Scientist: The starting design is a 63-residue minibinder: MPPLSAYELFFLASDDPEDDKATTEELRELLSMLKDTGKVSQSKTYDELAKEFRENGYEVIEN

Its target is a bacterial dihydrofolate reductase: MKTSIVGFAKNMVIGKNQDMPWGHGLKDDLRHFKELTTGQAIIMGSKTYESLGRPLPNRQNIVISRTPSVIEGVTVVDSLDKAYAAVEPGRETFVIGGGQIYKLAMDTIDRIIATEVEGEYGGDVFFPPIDPSVWREVSREHHDADERNTHAFDFVTYERI

A model of the two together, with the target as the first chain:
């Protein structure tokens, strides 16, 4: 199972100036990401790894980079196909960004797990269109803004038709 | 994935999805790592880090 896990607003924006357009106040989104990815493989671009600053423990960390490098605790590969091949048996695969990696993965993933944040925001990085002739929405769970979450959002799962 | 705050990085590094507690020892270790990687100033204090954690729902416990 290959999944892109992503947060975006109504206008599909995922990033603004290397940060989230809606800020860092979605604590239940962070918990959702942790619960889904713990014990699995995560695939990311080199800029996303740089913003993490270290591998995330309890996960297989795979970084796609055009520049050869050796990073302790990280599998570094130069293509998405090699990233998929590097996933250890028994692990699910989660593509976690950034925008270029999400675009590369659109034709190869089986599932999209989206956090759809209420509102439209300015930004400079976008998730690719989710074409309803290719992708079927299979679930949607609404969450209001509250003490733990500064914005309303839905957890949405899409599967390839 | 956007840049992560110290609290968010700590939370994701735990294998317990229900974890909302951090020990003094764990926070001092995190602070040392953040200084070593250049993610925070060398002058960042433990009290500042512990305040961030408490503001984000963590109980900080002495060990």
């Amino acid at each position: 199972m290959k999944t892109s896990i992503v947060g975006f607003a109504k206008n599909m924006v995922i990033g603004k100036n290397q940060d989230m357009p809606w800020g860092h106040g979605l604590k239940d989104d962070l918990r959702h990401f942790k619960e889904l990815t713990t014990g699995q493989a995560i695939i990311m671009g080199s800029k996303t790894y740089e913003s993490l600053g270290r591998p995330l423990p309890n996960r297989q960390n795979i970084v796609i980079s055009r520049t050869p490098s050796v990073i302790e605790g990280v599998t570094v590969v130069d293509s998405l196909d090699k990233a998929y091949a590097a996933v250890e048996p028994g692990r699910e695969t989660f593509v976690i960004g950034g925008g270029q990696i999400y675009k590369l993965a659109m034709d190869t993933i089986d599932r999209i797990i989206a956090t759809e944040v209420e509102g439209e925001y300015g930004g400079d990085v976008f998730f690719p269109p989710i074409d309803p002739s290719v992708w079927r929405e299979v679930s949607r769970e609404h969450h209001d803004a509250d003490e733990r979450n500064t914005h309303a959002f839905d957890f949405v799962t899409y599967e390839r038709i | 994935m956007p840049p992560l705050s110290a609290y968010e990085l700590f939370f994701l590094a735990s294998d317990d999805p229900e974890d909302d507690k951090a020990t003094t020892e764990e926070l001092r270790e995190l602070l040392s790592m953040l200084k070593d990687t250049g993610k925070v100033s060398q002058s960042k204090t433990y009290d500042e880090l512990a305040k961030e954690f408490r503001e984000n729902g963590y109980e900080v416990i002495e060990n």

How does the binder sit?

Colleague: The structures and outcomes here are a model's predictions, plausible but unconfirmed by measurement. The binder's opening loop lies along the target, with Met1 against target Phe33 and Pro2 against target Asp19 and Met20. In the binder's first helix, Glu8 hydrogen-bonds to target His24, while Phe11 and Leu12 cover a patch formed by target Leu30, Arg31, Phe33, Lys34 and Leu56. Further along, binder Glu18 pairs with target Arg31, and binder Met33 rests on target Arg54.

Scientist: The first round changes the binder's proline 3 to aspartate, glutamate 8 to proline and phenylalanine 11 to leucine. What happens?

Colleague: The modelled interface deteriorates sharply, so the start remains the incumbent, the best design so far. Pro3 originally touches target Ser51, Glu8 bonds to target His24, and Phe11 lies on the helix carrying target Leu30. The variant has no reliable placement to compare. Proline may disrupt the binder's first helix, but the substitutions cannot be judged separately.

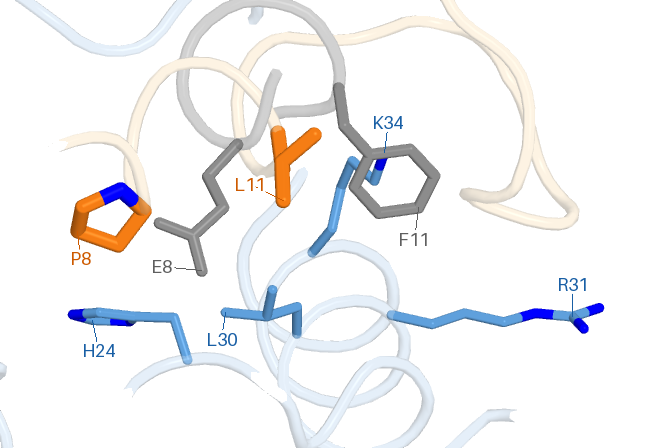
Phenylalanine 11 to leucine and glutamate 8 to proline, with old side chains gray, new ones orange, and target His24, Leu30, Arg31 and Lys34 blue. Each close-up shows one of several predicted models, with close polar atoms joined by dashes; the description keeps to bonds found in a majority of the models.

Scientist: What about aspartate 15 to glutamate, in the loop after the first helix?

Colleague: The modelled interface holds steady, and the incumbent stays. Aspartate only grazes target Lys34 and Asn58. Glutamate, with the same charge and a longer reach, settles against that asparagine to no evident benefit.

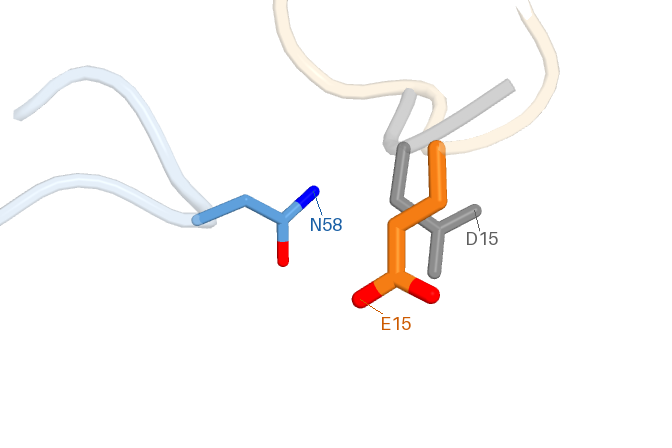
Aspartate 15 to glutamate, beside target Asn58.

Scientist: And phenylalanine 11 to histidine, lysine 39 to arginine and asparagine 56 to aspartate?

Colleague: Together they make the modelled interface deteriorate, and none is kept. In the incumbent, loop residue Lys39 bonds to the backbone of target Ser51, and Asn56, in the third helix, bonds to target Lys27. Histidine is more polar than phenylalanine and may suit target Leu30 less, but the variant's position is too uncertain to tell.

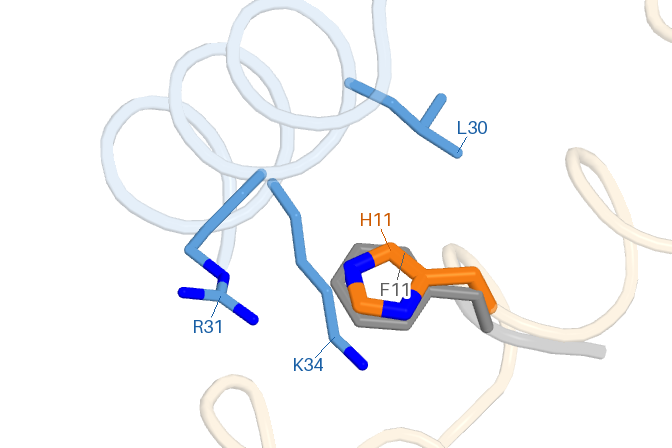
Phenylalanine 11 to histidine, with target Leu30, Arg31 and Lys34.

Scientist: How does it fare with methionine 1 to valine, alanine 13 to histidine and serine 14 to glutamate?

Colleague: The modelled interface is essentially unchanged, so these are set aside. Val1 loses methionine's packing on target Phe33 and its backbone bond to target Ile96. His13, ending the first helix, trades target Pro57 and Asn58 for Leu52, Arg54 and Leu56. Glu14 keeps serine's backbone bond to target Lys34. The gains and losses may cancel.

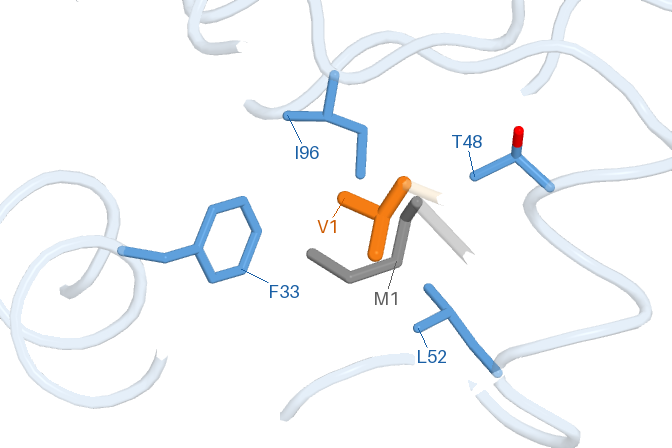
Methionine 1 to valine, with target Phe33, Thr48, Leu52 and Ile96.

Scientist: What comes of proline 3 to lysine, aspartate 20 to glutamate and glutamine 42 to lysine, all in loops?

Colleague: The modelled interface improves, making this the incumbent. Position 3 exchanges packing on target Ser51 for a bond between its backbone and that of target Gln18. Where Asp20 has no lasting partner, Glu20 forms salt bridges with target Arg31 and Arg148, plausibly through its extra length. Position 42 stays unengaged, while binder Tyr7 gains a bond to the backbone of target His24. No single substitution can take the credit.

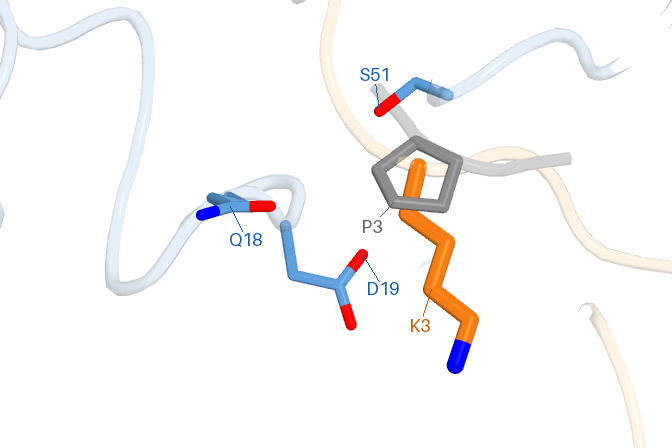
Proline 3 to lysine, with target Gln18, Asp19 and Ser51.

Scientist: Next come glutamate 8 to leucine and leucine 12 to valine, in the first helix.

Colleague: The modelled interface deteriorates badly, and both are dropped. The incumbent's Glu8 bonds to target His24, and its Leu12 nestles among target Leu30, Phe33, Lys34 and Leu56. Leucine cannot make that bond, and valine is shorter and less suited to helices. Either could matter, since the variant finds no dependable arrangement.

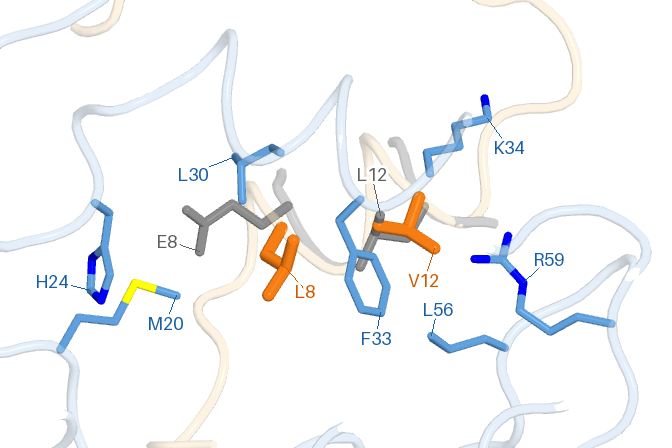
Leucine 12 to valine and glutamate 8 to leucine, with target His24, Leu30, Phe33 and Leu56.

Scientist: And glutamate 8 to leucine alone?

Colleague: Again the modelled interface deteriorates steeply, and the incumbent stands. This substitution is enough to leave the binder's placement unresolved. Leucine could in principle pack against target His24 and Leu30 as glutamate does, so the missing ingredient is probably the carboxylate that bonds to the histidine.

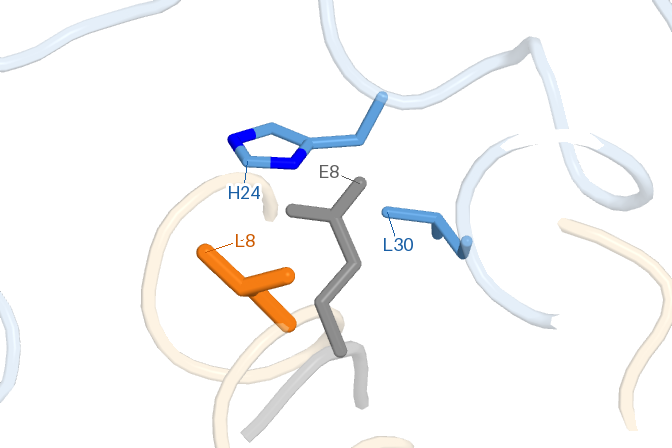
Glutamate 8 to leucine, with target His24 and Leu30.

Scientist: What about glutamate 8 to aspartate, leucine 9 to isoleucine and phenylalanine 11 to valine, in that same helix?

Colleague: The modelled interface deteriorates, so none carries forward. Asp8 still bonds to target His24 but stops packing against it. Ile9 only skims target Leu52, where Leu9 sits snugly. Val11 keeps target Leu30 but loses the ring's packing on target Arg31 and Lys34. Similar chemistry apparently cannot make up for altered reach and shape.

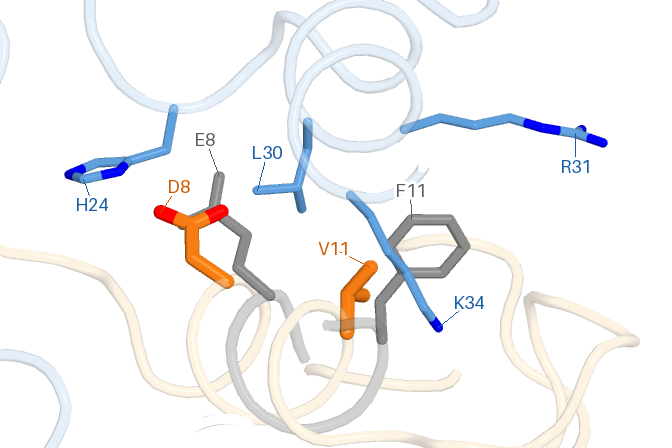
Phenylalanine 11 to valine and glutamate 8 to aspartate, with target His24, Leu30, Arg31 and Lys34.

Scientist: The next round takes aspartate 19 to proline, in the loop after that helix.

Colleague: This improves the modelled interface, and Pro19 joins the incumbent. Aspartate has no stable contact and proline merely brushes target Lys34, so direct contact explains little. Proline restricts the backbone and may set the loop in a useful shape. Binder Asp16 and Lys3 gain backbone bonds to target Lys34 and Ser51 respectively, though binder Glu20 lets go of target Arg148, and binder Leu4 of target Leu52.

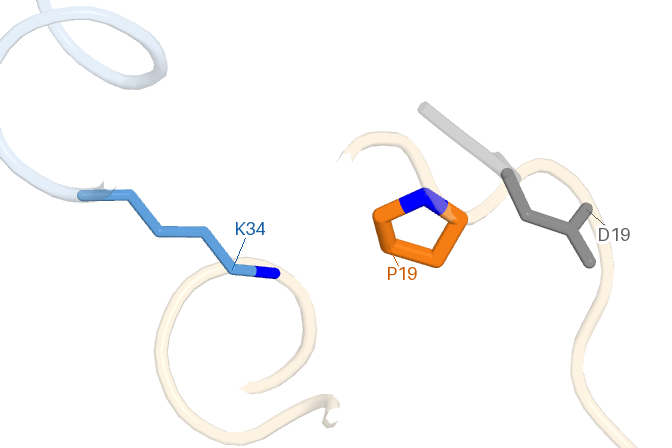
Aspartate 19 to proline, near target Lys34.

Scientist: What does leucine 9 to alanine do, back in the first helix?

Colleague: The modelled interface deteriorates greatly, so Leu9 stays. Leucine packs against target Leu52, whereas alanine just grazes target Arg54. Binder Leu4 picks up contact with Leu52 without rescuing the design. Given isoleucine's looser fit earlier, this spot seems to need leucine's shape as well as its hydrophobic bulk.

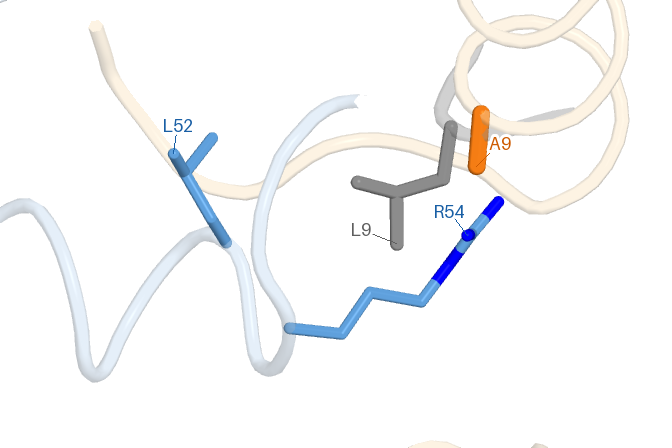
Leucine 9 to alanine, with target Leu52 and Arg54.

Scientist: And glutamate 18 to histidine, in the following loop?

Colleague: Here the modelled interface deteriorates, and glutamate is retained. Glu18 forms salt bridges with target Arg31 and Arg148. Histidine hydrogen-bonds to Arg31 and leans on it, but lacks the negative charge that probably suits these arginines.

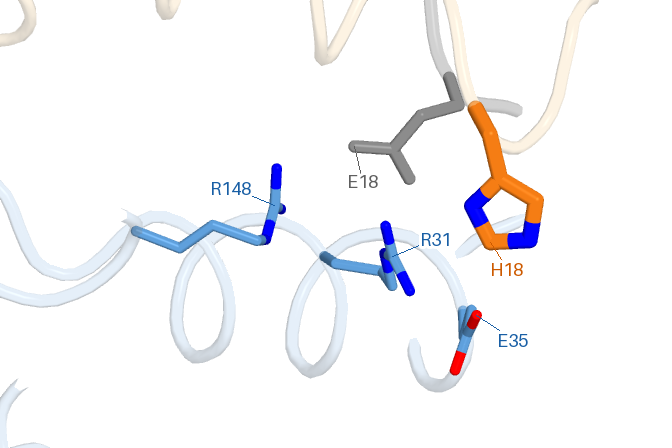
Glutamate 18 to histidine, with target Arg31, Glu35 and Arg148.

Scientist: How about the loop substitutions proline 2 to phenylalanine and aspartate 15 to glutamate?

Colleague: They leave the modelled interface about level and are not adopted. Phe2 gives up proline's packing on target Asp19 and Met20, and neighbouring Lys3 loses its bond to target Gln18. Glu15 lacks the bond that Asp15 now makes to target Asn58. New packing by binder Leu4 and Glu18 may compensate, but the contacts do not fully explain the tie.

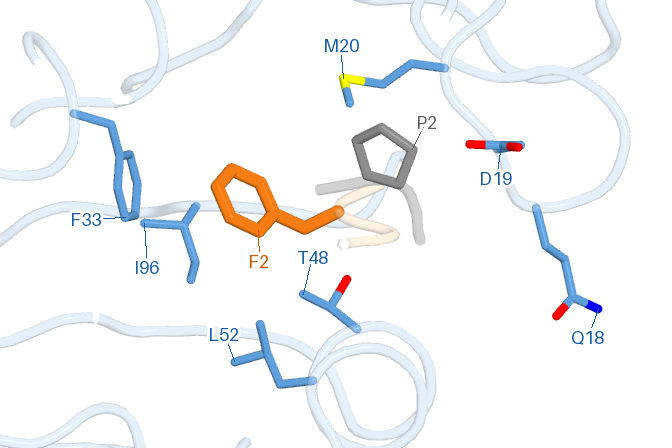
Proline 2 to phenylalanine, with target Gln18, Asp19, Met20 and Leu52.

Scientist: And phenylalanine 11 to glutamate, leucine 12 to glutamine and proline 17 to asparagine?

Colleague: The modelled interface deteriorates severely, leaving the incumbent in place. Its Phe11 and Leu12 cover the patch around target Leu30, while loop residue Pro17 scarcely meets target Lys34. The variant cannot be placed with any certainty, but turning two hydrophobic anchors polar is the likeliest cause.

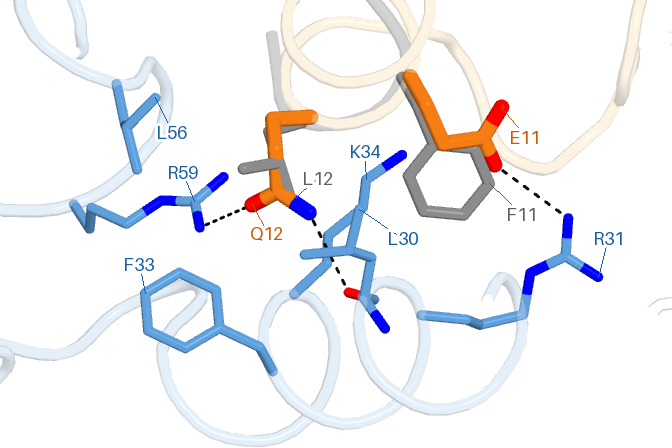
Leucine 12 to glutamine and phenylalanine 11 to glutamate, with target Leu30, Arg31, Phe33, Lys34 and Leu56.

Scientist: What follows from serine 5 to alanine, alanine 13 to leucine and aspartate 15 to glutamate?

Colleague: The modelled interface improves, and all three enter the incumbent. In the opening loop, Ala5 rests on target His24, which serine hardly reaches. Leu13 loosens alanine's contact with target Pro57, and Glu15 moves onto that proline, giving up the bond to target Asn58. Binder Met1 and Glu8 gain bonds to target Thr48 and Gly25 respectively, while binder Leu12 sheds some packing. Glu15 brings no gain in earlier rounds, so its share is uncertain.

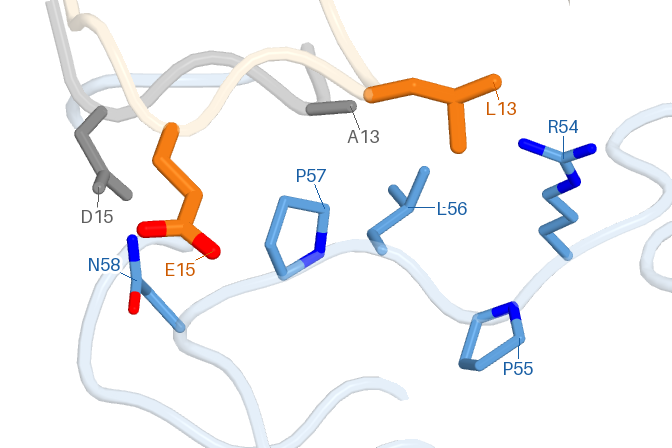
Alanine 13 to leucine and aspartate 15 to glutamate, with target Arg54, Pro55, Leu56, Pro57 and Asn58.

Scientist: What about aspartate 16 to asparagine and methionine 33 to phenylalanine?

Colleague: With this pair the modelled interface improves, giving a new incumbent. In the binder's second helix, Phe33 covers target Gly53 as well as methionine's partner, Arg54; a flat ring may suit glycine's exposed backbone. Loop residue Asn16 loses aspartate's backbone bond to target Lys34. Binder Glu20 gains a salt bridge with target Lys27, while binder Glu18 releases target Arg31. Neither substitution is tested alone.

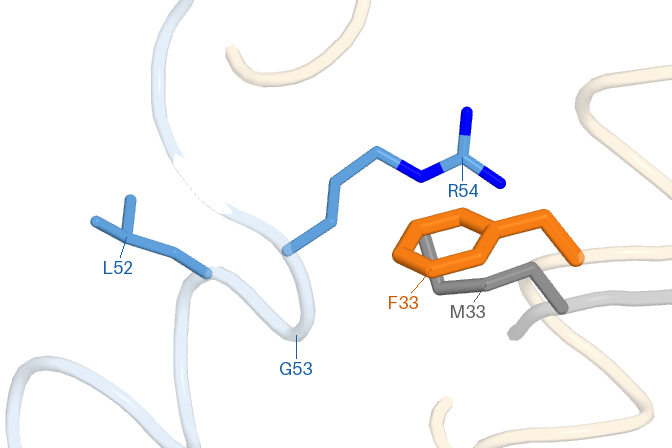
Methionine 33 to phenylalanine, with target Leu52, Gly53 and Arg54.

Scientist: And asparagine 63 to aspartate, at the binder's C-terminus?

Colleague: The modelled interface stays much the same, and the incumbent holds. Neither side chain keeps contact with the target, which probably explains why the added charge matters so little.

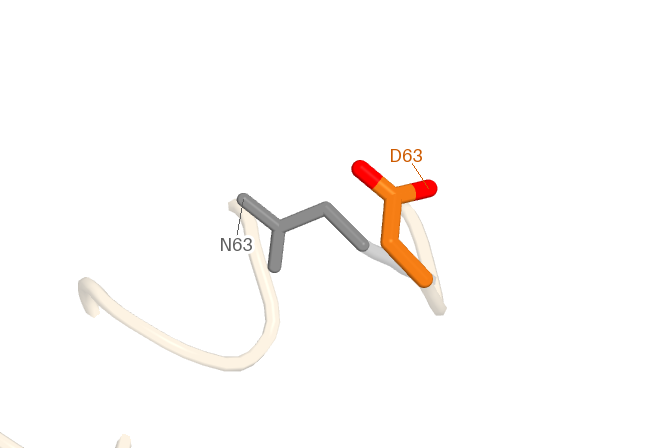
Asparagine 63 to aspartate, with no target residue near enough to draw.

Scientist: Which design is best overall?

Colleague: The incumbent carrying Lys3, Ala5, Leu13, Glu15, Asn16, Pro19, Glu20, Phe33 and Lys42. Its modelled interface improves greatly on the start and is predicted with confidence. Its sequence is: MPKLAAYELFFLLSENPEPEKATTEELRELLSFLKDTGKVSKSKTYDELAKEFRENGYEVIEN

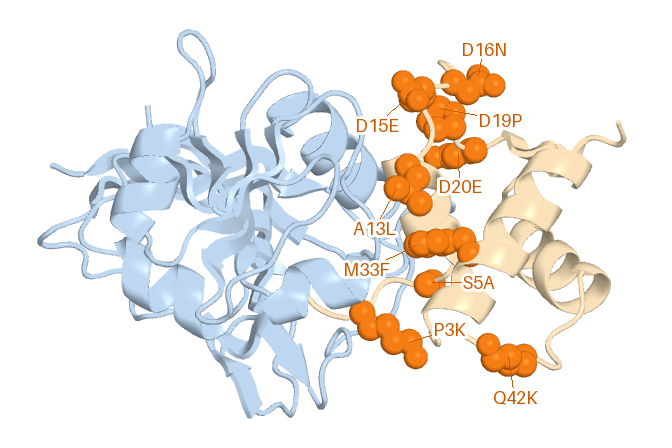
The final complex, with the target pale blue, the binder pale orange and side chains that differ from the start as orange spheres.

Scientist: So what does this target want from a binder?

Colleague: The predictions favor a first helix with glutamate at 8 for target His24, leucine at 9 for target Leu52, and large hydrophobic side chains at 11 and 12 for the patch around target Leu30, though those two are only varied alongside other positions. In the following loop, they favor proline at 19 and glutamates at 18 and 20, near the target's basic residues, with Glu20 making the final salt bridges. An aromatic ring at binder position 33 appears to suit target Gly53 and Arg54. They argue against removing the carboxylate at 8 or 18, shrinking 9, or putting smaller or polar side chains at 11 and 12.